Mutating a minibinder against a glutaredoxin family protein

The target was a glutaredoxin family protein from a Chloroflexota bacterium.

Target sequence: MSMKEVKIYSTPYCPWCKKTKKLLEDNGITYQDFDVAADRTAREEMISKAGQMAVPVIEIDGDFAIGYDEGWLTQKRGL

Starting binder sequence: PSEKEMKKMIKKIKKAAKKLAKKSKKAKKLYKAFLKLAKEGASFQKIHNAFLKILDVADKENDELNN

Computed backbone of the complex, before any changes:
Amino acid sequence: MSMKEVKIYSTPYCPWCKKTKKLLEDNGITYQDFDVAADRTAREEMISKAGQMAVPVIEIDGDFAIGYDEGWLTQKRGL
Amino acid sequence: PSEKEMKKMIKKIKKAAKKLAKKSKKAKKLYKAFLKLAKEGASFQKIHNAFLKILDVADKENDELNN
């Protein structure tokens, strides 16, 4: 199984973002965390890709989910 | 997350949004809309989304003023 890049766009004010990261970590999945409250470039990238100013946004291999979606994450990563 | 956890975070967001509202007229306008959402008992997601809009506007306008 090839390693896939996982990106999460989050803020420190978002409990659902924490829950998403916990799920990934519990399953040993490496991810890049982009703080869209502090990082303008990451924030604009999130809006460009997701079409919304909403967190969390999770990107796996070019596919996106907006909001905490355990079913989608499980299916995408075999979680 | 529990209702208590959500309420605690909303208090933190309100504090941050108030500070950002001082940075521009556009941010202050969005802050007033944000307060209306919070007062009406809007969902956490709606309140947090409104906060991010304030933050984005304040960040971009502050950057133009400083540069």

Every structure and every effect on binding described here came from a model's assessment of a predicted interface, and none was measured.

1. H48I/D56Y/K60D made the starting design a poorer predicted binder. On binder helix 3, H48 had hydrogen-bonded to target T11, while D56 and K60 had formed salt bridges with target R43 and E44, respectively. The new side chains lacked the chemistry for those pairings, but the candidate could not be placed reliably, and no single mutation could be blamed.

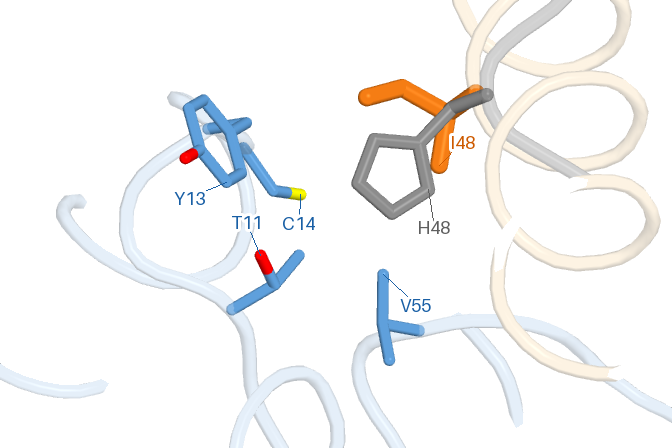
H48I is shown near target T11 and Y13, with the old side chain gray, the new one orange and target residues blue. These views use one predicted model apiece and draw its polar contacts as dashes; the text counts only contacts that most of the models share.

2. With F51Y/L52Y/K53R, computed binding went down sharply. On helix 3, F51 had rested against target Y13 and L52 against target M53 and V55, while K53 only grazed M53. The new binding geometry was uncertain, though bulkier, more polar side chains may have suited this largely hydrophobic surface badly.

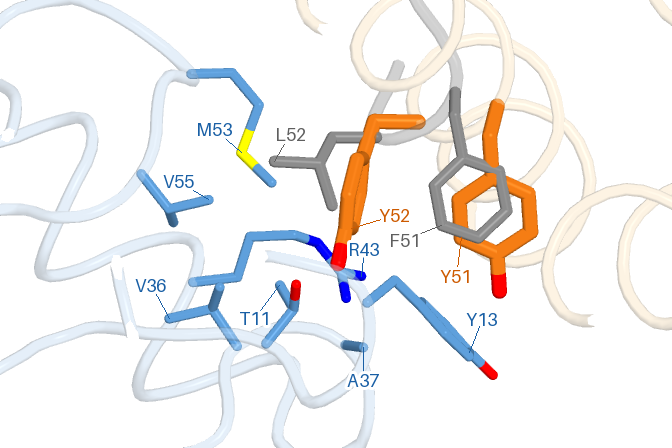
L52Y and F51Y are shown with target Y13, M53 and V55.

3. M9Q/A27S ranked about the same, so the starting sequence remained the working design. On helix 1, Q9 kept methionine's contact with target Y13 and also reached target P15, suggesting that a polar side chain of similar length could serve there. Position 27, on helix 2, had no lasting contact with the target before or after.

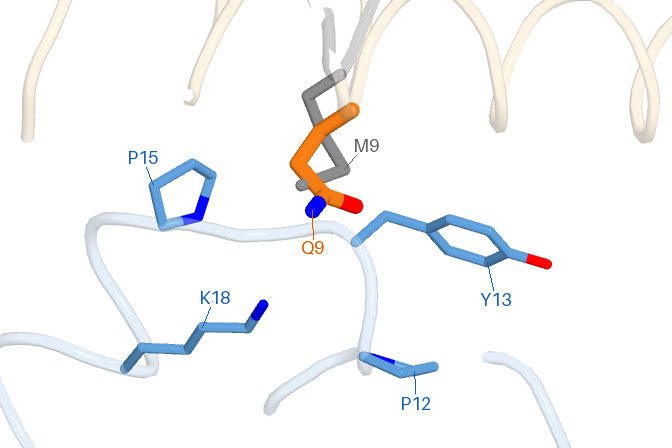
M9Q is shown beside target Y13 and P15.

4. P1E/Q45K/N49D/F51E was predicted to destabilize the complex greatly. The binder's N-terminal P1 had lain against target P15 and W16, and its Q45, N49 and F51 had met target V55 (faintly), A54 and Y13, respectively. Putting charges against these uncharged residues was plausibly costly, although no dependable arrangement emerged to confirm it.

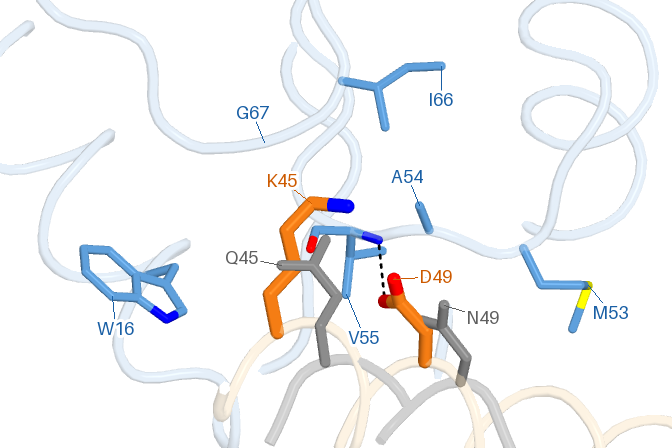
Q45K and N49D are shown near target W16, A54 and V55.

5. F51V/L52V/K60S ranked worse. The shorter valines may have fallen short of target Y13, M53 and V55, and serine could not replace the salt bridge to target E44. The candidate's position on the target was too uncertain to check either idea.

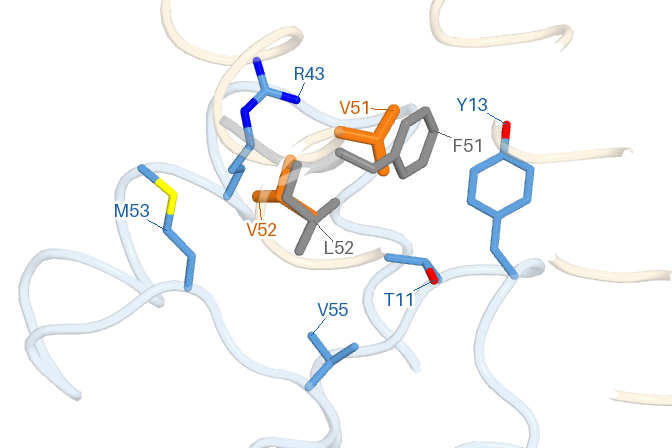
L52V and F51V are shown with target Y13, M53 and V55.

6. M9Q/N49D/D56E/K60R left computed binding essentially unchanged and was not kept. Binder Q9 again touched target Y13 and P15, and E56 preserved the salt bridge to target R43. Binder D49 only brushed target A54, and R60 gave up the pairing with target E44, which suggested that this salt bridge was dispensable.

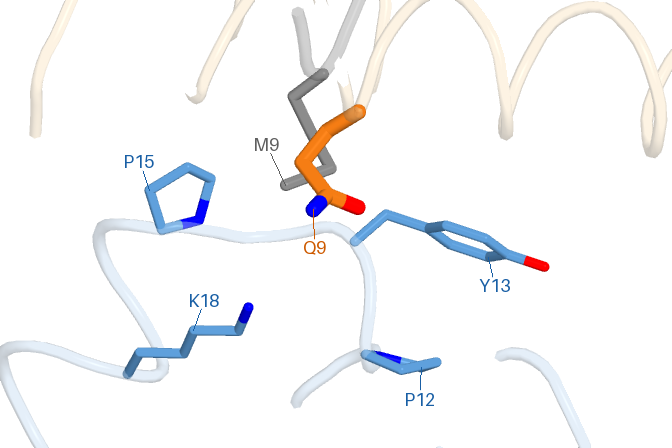
M9Q is shown among target P12, Y13, P15 and K18.

7. P1K/F44V/L52Y/D59K gave a far poorer predicted binder, with no trustworthy placement. Binder D59 had formed salt bridges with target R40 and R43, so a lysine there would be expected to meet repulsion. The other mutations altered nonpolar contacts with target P15, W16, M53 and V55 and may have contributed too.

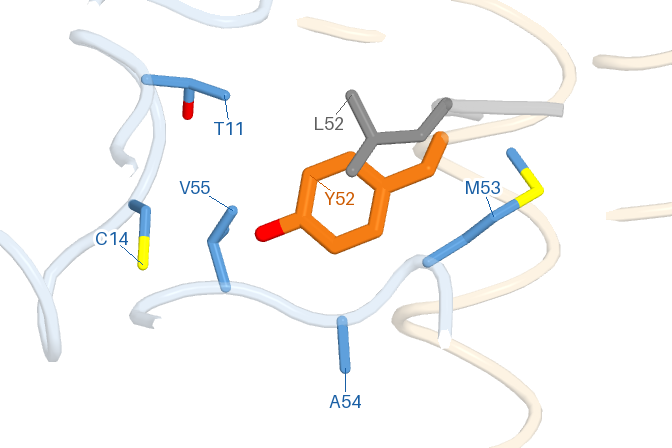
L52Y is shown near target M53, A54 and V55.

8. Computed binding went up with M9Q/K11R/A50L, which became the working design. Binder Q9 stayed against target Y13, while positions 11 and 50 had no persistent target contact. Elsewhere, binder F44 and L52 gained contacts with target C14 and A54, respectively, and D56 lost its salt bridge to target R43. Earlier candidates carrying M9Q had been neutral, so R11 or L50 may have helped indirectly, but the contacts did not settle the cause.

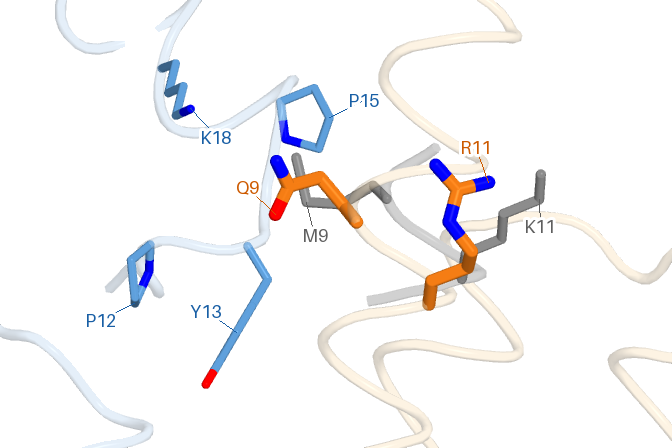
M9Q and K11R are shown with target Y13 and P15.

9. Q9M/L52K/K53S ranked far worse than the new working design and could not be positioned with confidence. Q9M merely restored the starting residue, and binder K53 had hardly met the target. The likeliest cause was therefore L52K, which put a charge where leucine had nestled against target M53 and A54.

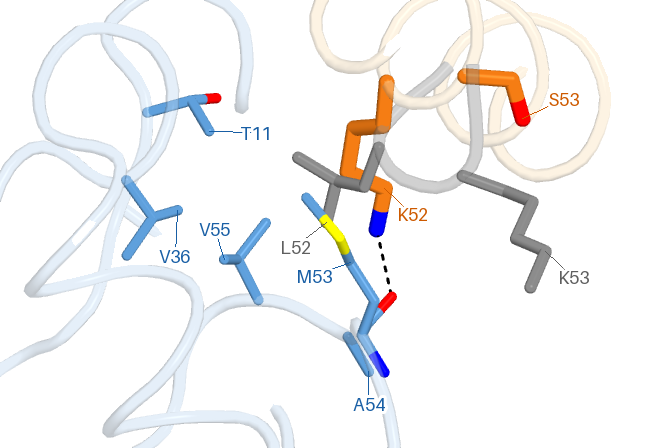
L52K and K53S are shown beside target M53 and A54.

10. Q9R/I13M/F51M/L52F was predicted to destabilize the complex severely. Both methionines still touched target Y13, and F52 reached a broader patch that included target T11, V36 and V55. However, binder N49 and D56 lost contact with target A54 and M53, and R9, though hydrogen-bonded to the backbone of target P12, sat near the positive target K18. Crowding and repulsion may have outweighed the added contacts.

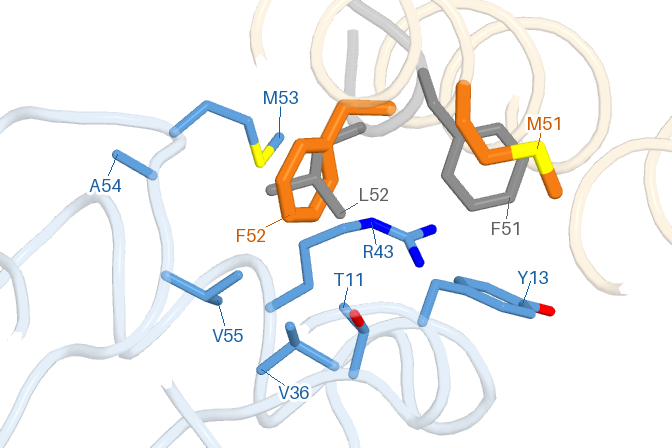
L52F and F51M are shown among target T11, Y13, V36 and M53.

11. K12N/A16S made no appreciable difference to computed binding and was not carried forward. On helix 1, N12 leaned on target Y13 as lysine had, and S16, like alanine, scarcely reached it.

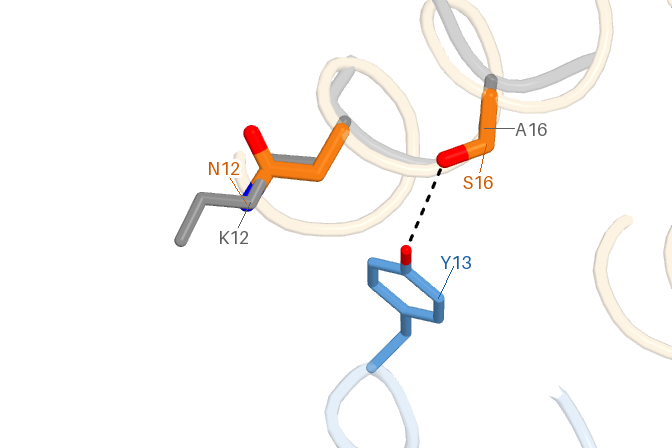
K12N and A16S are shown beside target Y13.

12. I13E/D56A/K60H was a poorer predicted binder. Binder I13 had lain against target Y13, whereas E13 made no lasting contact, and neighboring K12 also left the tyrosine. Binder A56 still met target M53, while H60 lost a faint contact with target R40. Losing nonpolar cover on the tyrosine was one plausible cause.

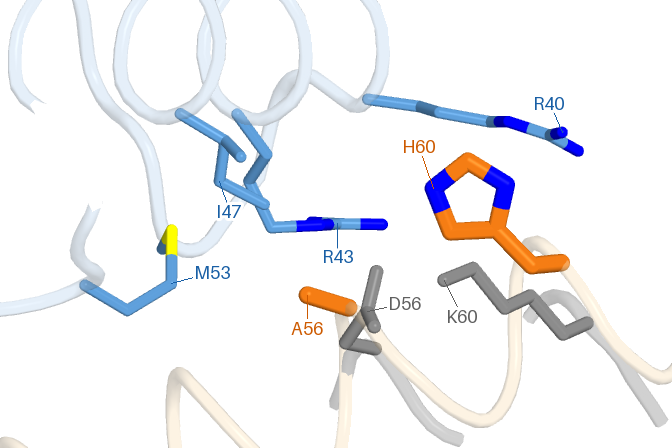
D56A and K60H are shown near target R40, R43 and M53.

13. L55Y/D56K/D59E sent computed binding steeply down. On helix 3, Y55 retained the contact with target A37 and E59 the salt bridge to target R43. Binder K56, however, left target M53 and brought a positive charge near R43, while N49 and L52 came away from target A54. Repulsion may have shifted the helix, though the bulkier tyrosine could also have done so.

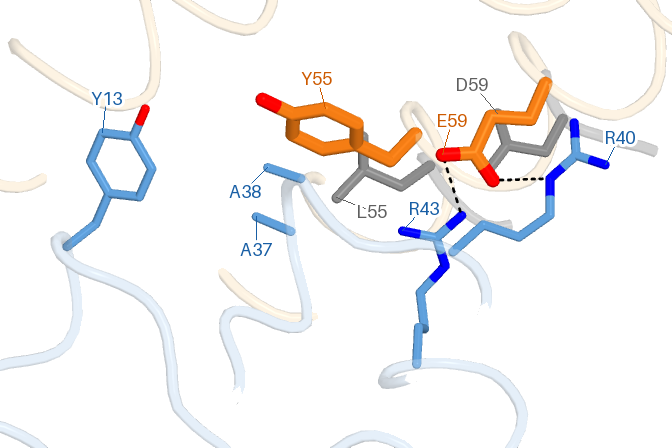
D59E and L55Y are shown with target A37, R40 and R43.

14. K12I/F51M ranked worse. Both new side chains still touched target Y13, and although binder L52 lost target A54, D56 regained its salt bridge to target R43. The contacts offered no clear explanation; perhaps flexible methionine matched the tyrosine less well than a flat aromatic ring had.

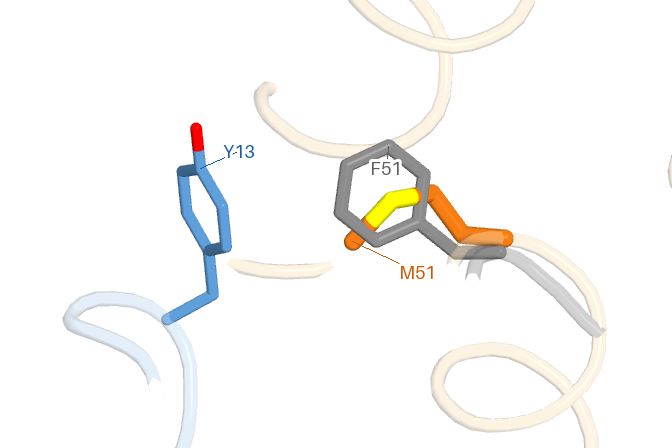
F51M is shown next to target Y13.

15. I13V/F44L/K53Q was predicted to destabilize the complex. The smaller V13 stayed on target Y13, and Q53 settled against target M53. On helix 3, L44 met target P15 and W16 where phenylalanine had met C14 and P15, and binder P1 lost contact with that tryptophan. The smaller hydrophobic residues may have filled this end of the interface less well.

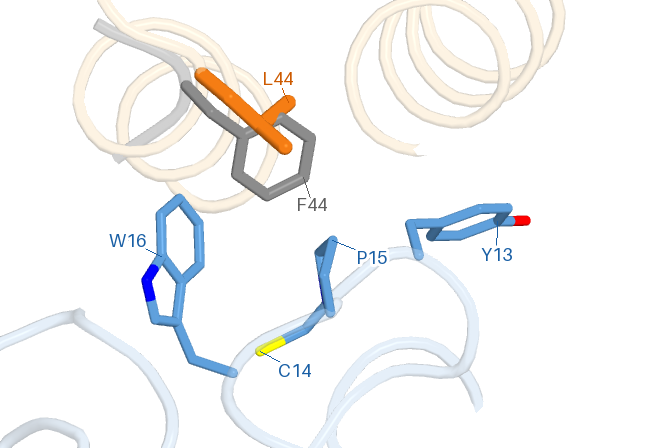
F44L is shown with target C14, P15 and W16.

16. A16I/L20A produced a better predicted binder and became the working design. On helix 1, I16 made full contact with target Y13, which alanine had only skimmed, while position 20 stayed out of the interface. Binder F51 and L52 both gained target A37, and L52 also exchanged target A54 for V36. Extra nonpolar cover on the tyrosine was a likely benefit, although the mutations were not tested separately.

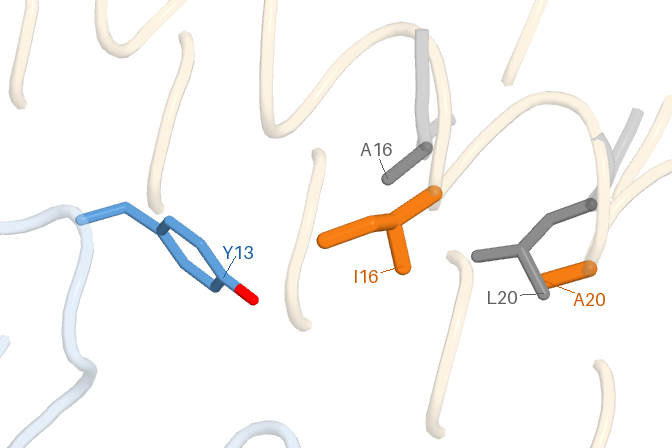
A16I and L20A are shown with target Y13.

17. With F51A/K53E/L55Y, the design ranked far worse. Binder A51 no longer reached target Y13 or A37, E53 largely withdrew from target M53, and Y55 kept leucine's contact with target A37. Removing the phenyl ring probably left a gap, though L55Y had also been part of an earlier large drop.

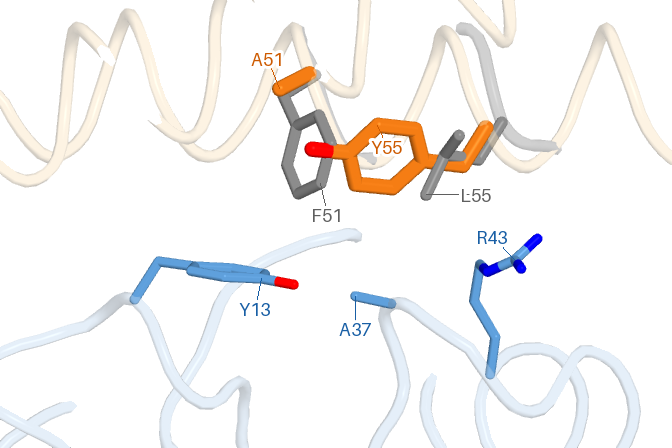
L55Y and F51A are shown near target Y13, A37 and R43.

18. K7R/K19A/K26R/D56E was predicted to stabilize the complex and was adopted as the working design. Positions 7, 19 and 26, on helices 1 and 2, did not consistently touch the target. Binder E56 did what D56 had been doing by then: it paired with target R43, touched target M53 and lay near the like-charged target E44. The contacts thus left the gain unexplained, although glutamate and alanine generally favor helices.

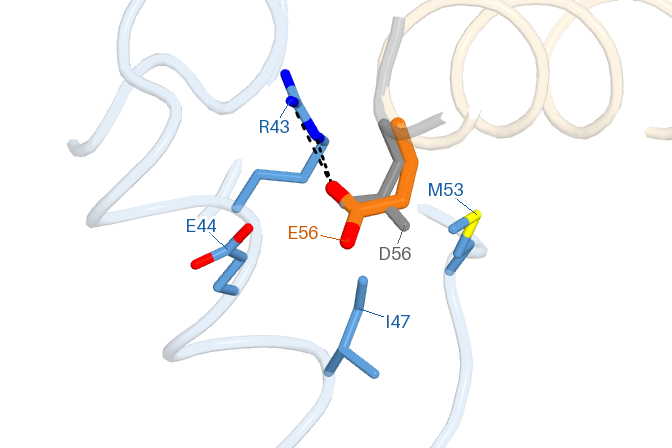
D56E is shown among target R43, E44 and M53.

19. After P1W/F44Y/F51Y/E56N, computed binding went down by a wide margin. Binder Y44 gained a hydrogen bond to the backbone of target Y13, and Y51 kept phenylalanine's contacts. But neutral N56 lost the salt bridge to target R43, W1 lacked proline's contact with target W16, and Q9 left target Y13. Those losses may have cost more than the hydrogen bond returned.

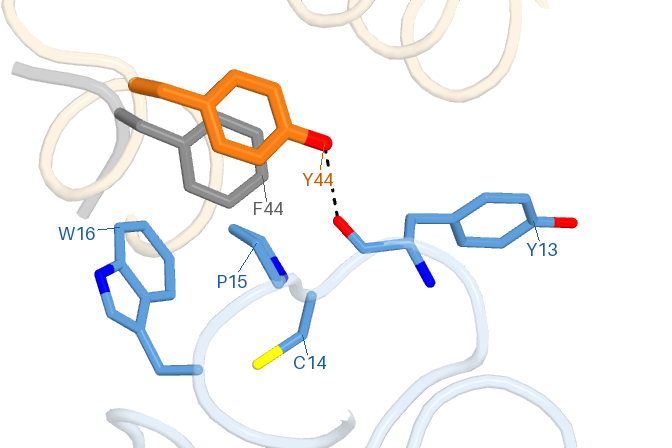
F44Y is shown beside target Y13, P15 and W16.

The best design overall was candidate 18, which ranked far better than the start. It carried M9Q/K11R/A50L, A16I/L20A and K7R/K19A/K26R/D56E, and its interface was predicted with confidence.

Final binder sequence: PSEKEMRKQIRKIKKIAKAAAKKSKRAKKLYKAFLKLAKEGASFQKIHNLFLKILEVADKENDELNN

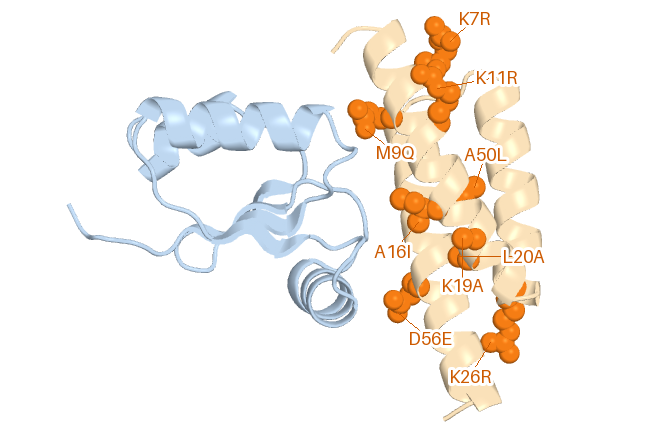
The whole final complex is shown with the target pale blue, the binder pale orange and the side chains that differ from the start as orange spheres.

The predictions favored a binder that surrounded target Y13 with nonpolar side chains: isoleucines at 13 and 16 and phenylalanine at 51. The flanking binder positions 9 and 12 tolerated polar residues. Binder L52 and L55 covered the hydrophobic patch of target V36, A37 and M53, while P1 and F44 covered target C14, P15 and W16, and H48 supplied a hydrogen bond to target T11. Acidic residues at binder positions 56, 59 and 63 complemented target R40 and R43.

The predictions disfavored every candidate that replaced binder F51 or L52, whether the substitute was smaller, larger or charged. They also argued against lysine at 56 or 59, facing the target's arginines, against tyrosine at 55, and against replacing P1, I13 or F44. Because mutations always came in groups, these preferences were patterns across candidates, and no single residue's effect was isolated.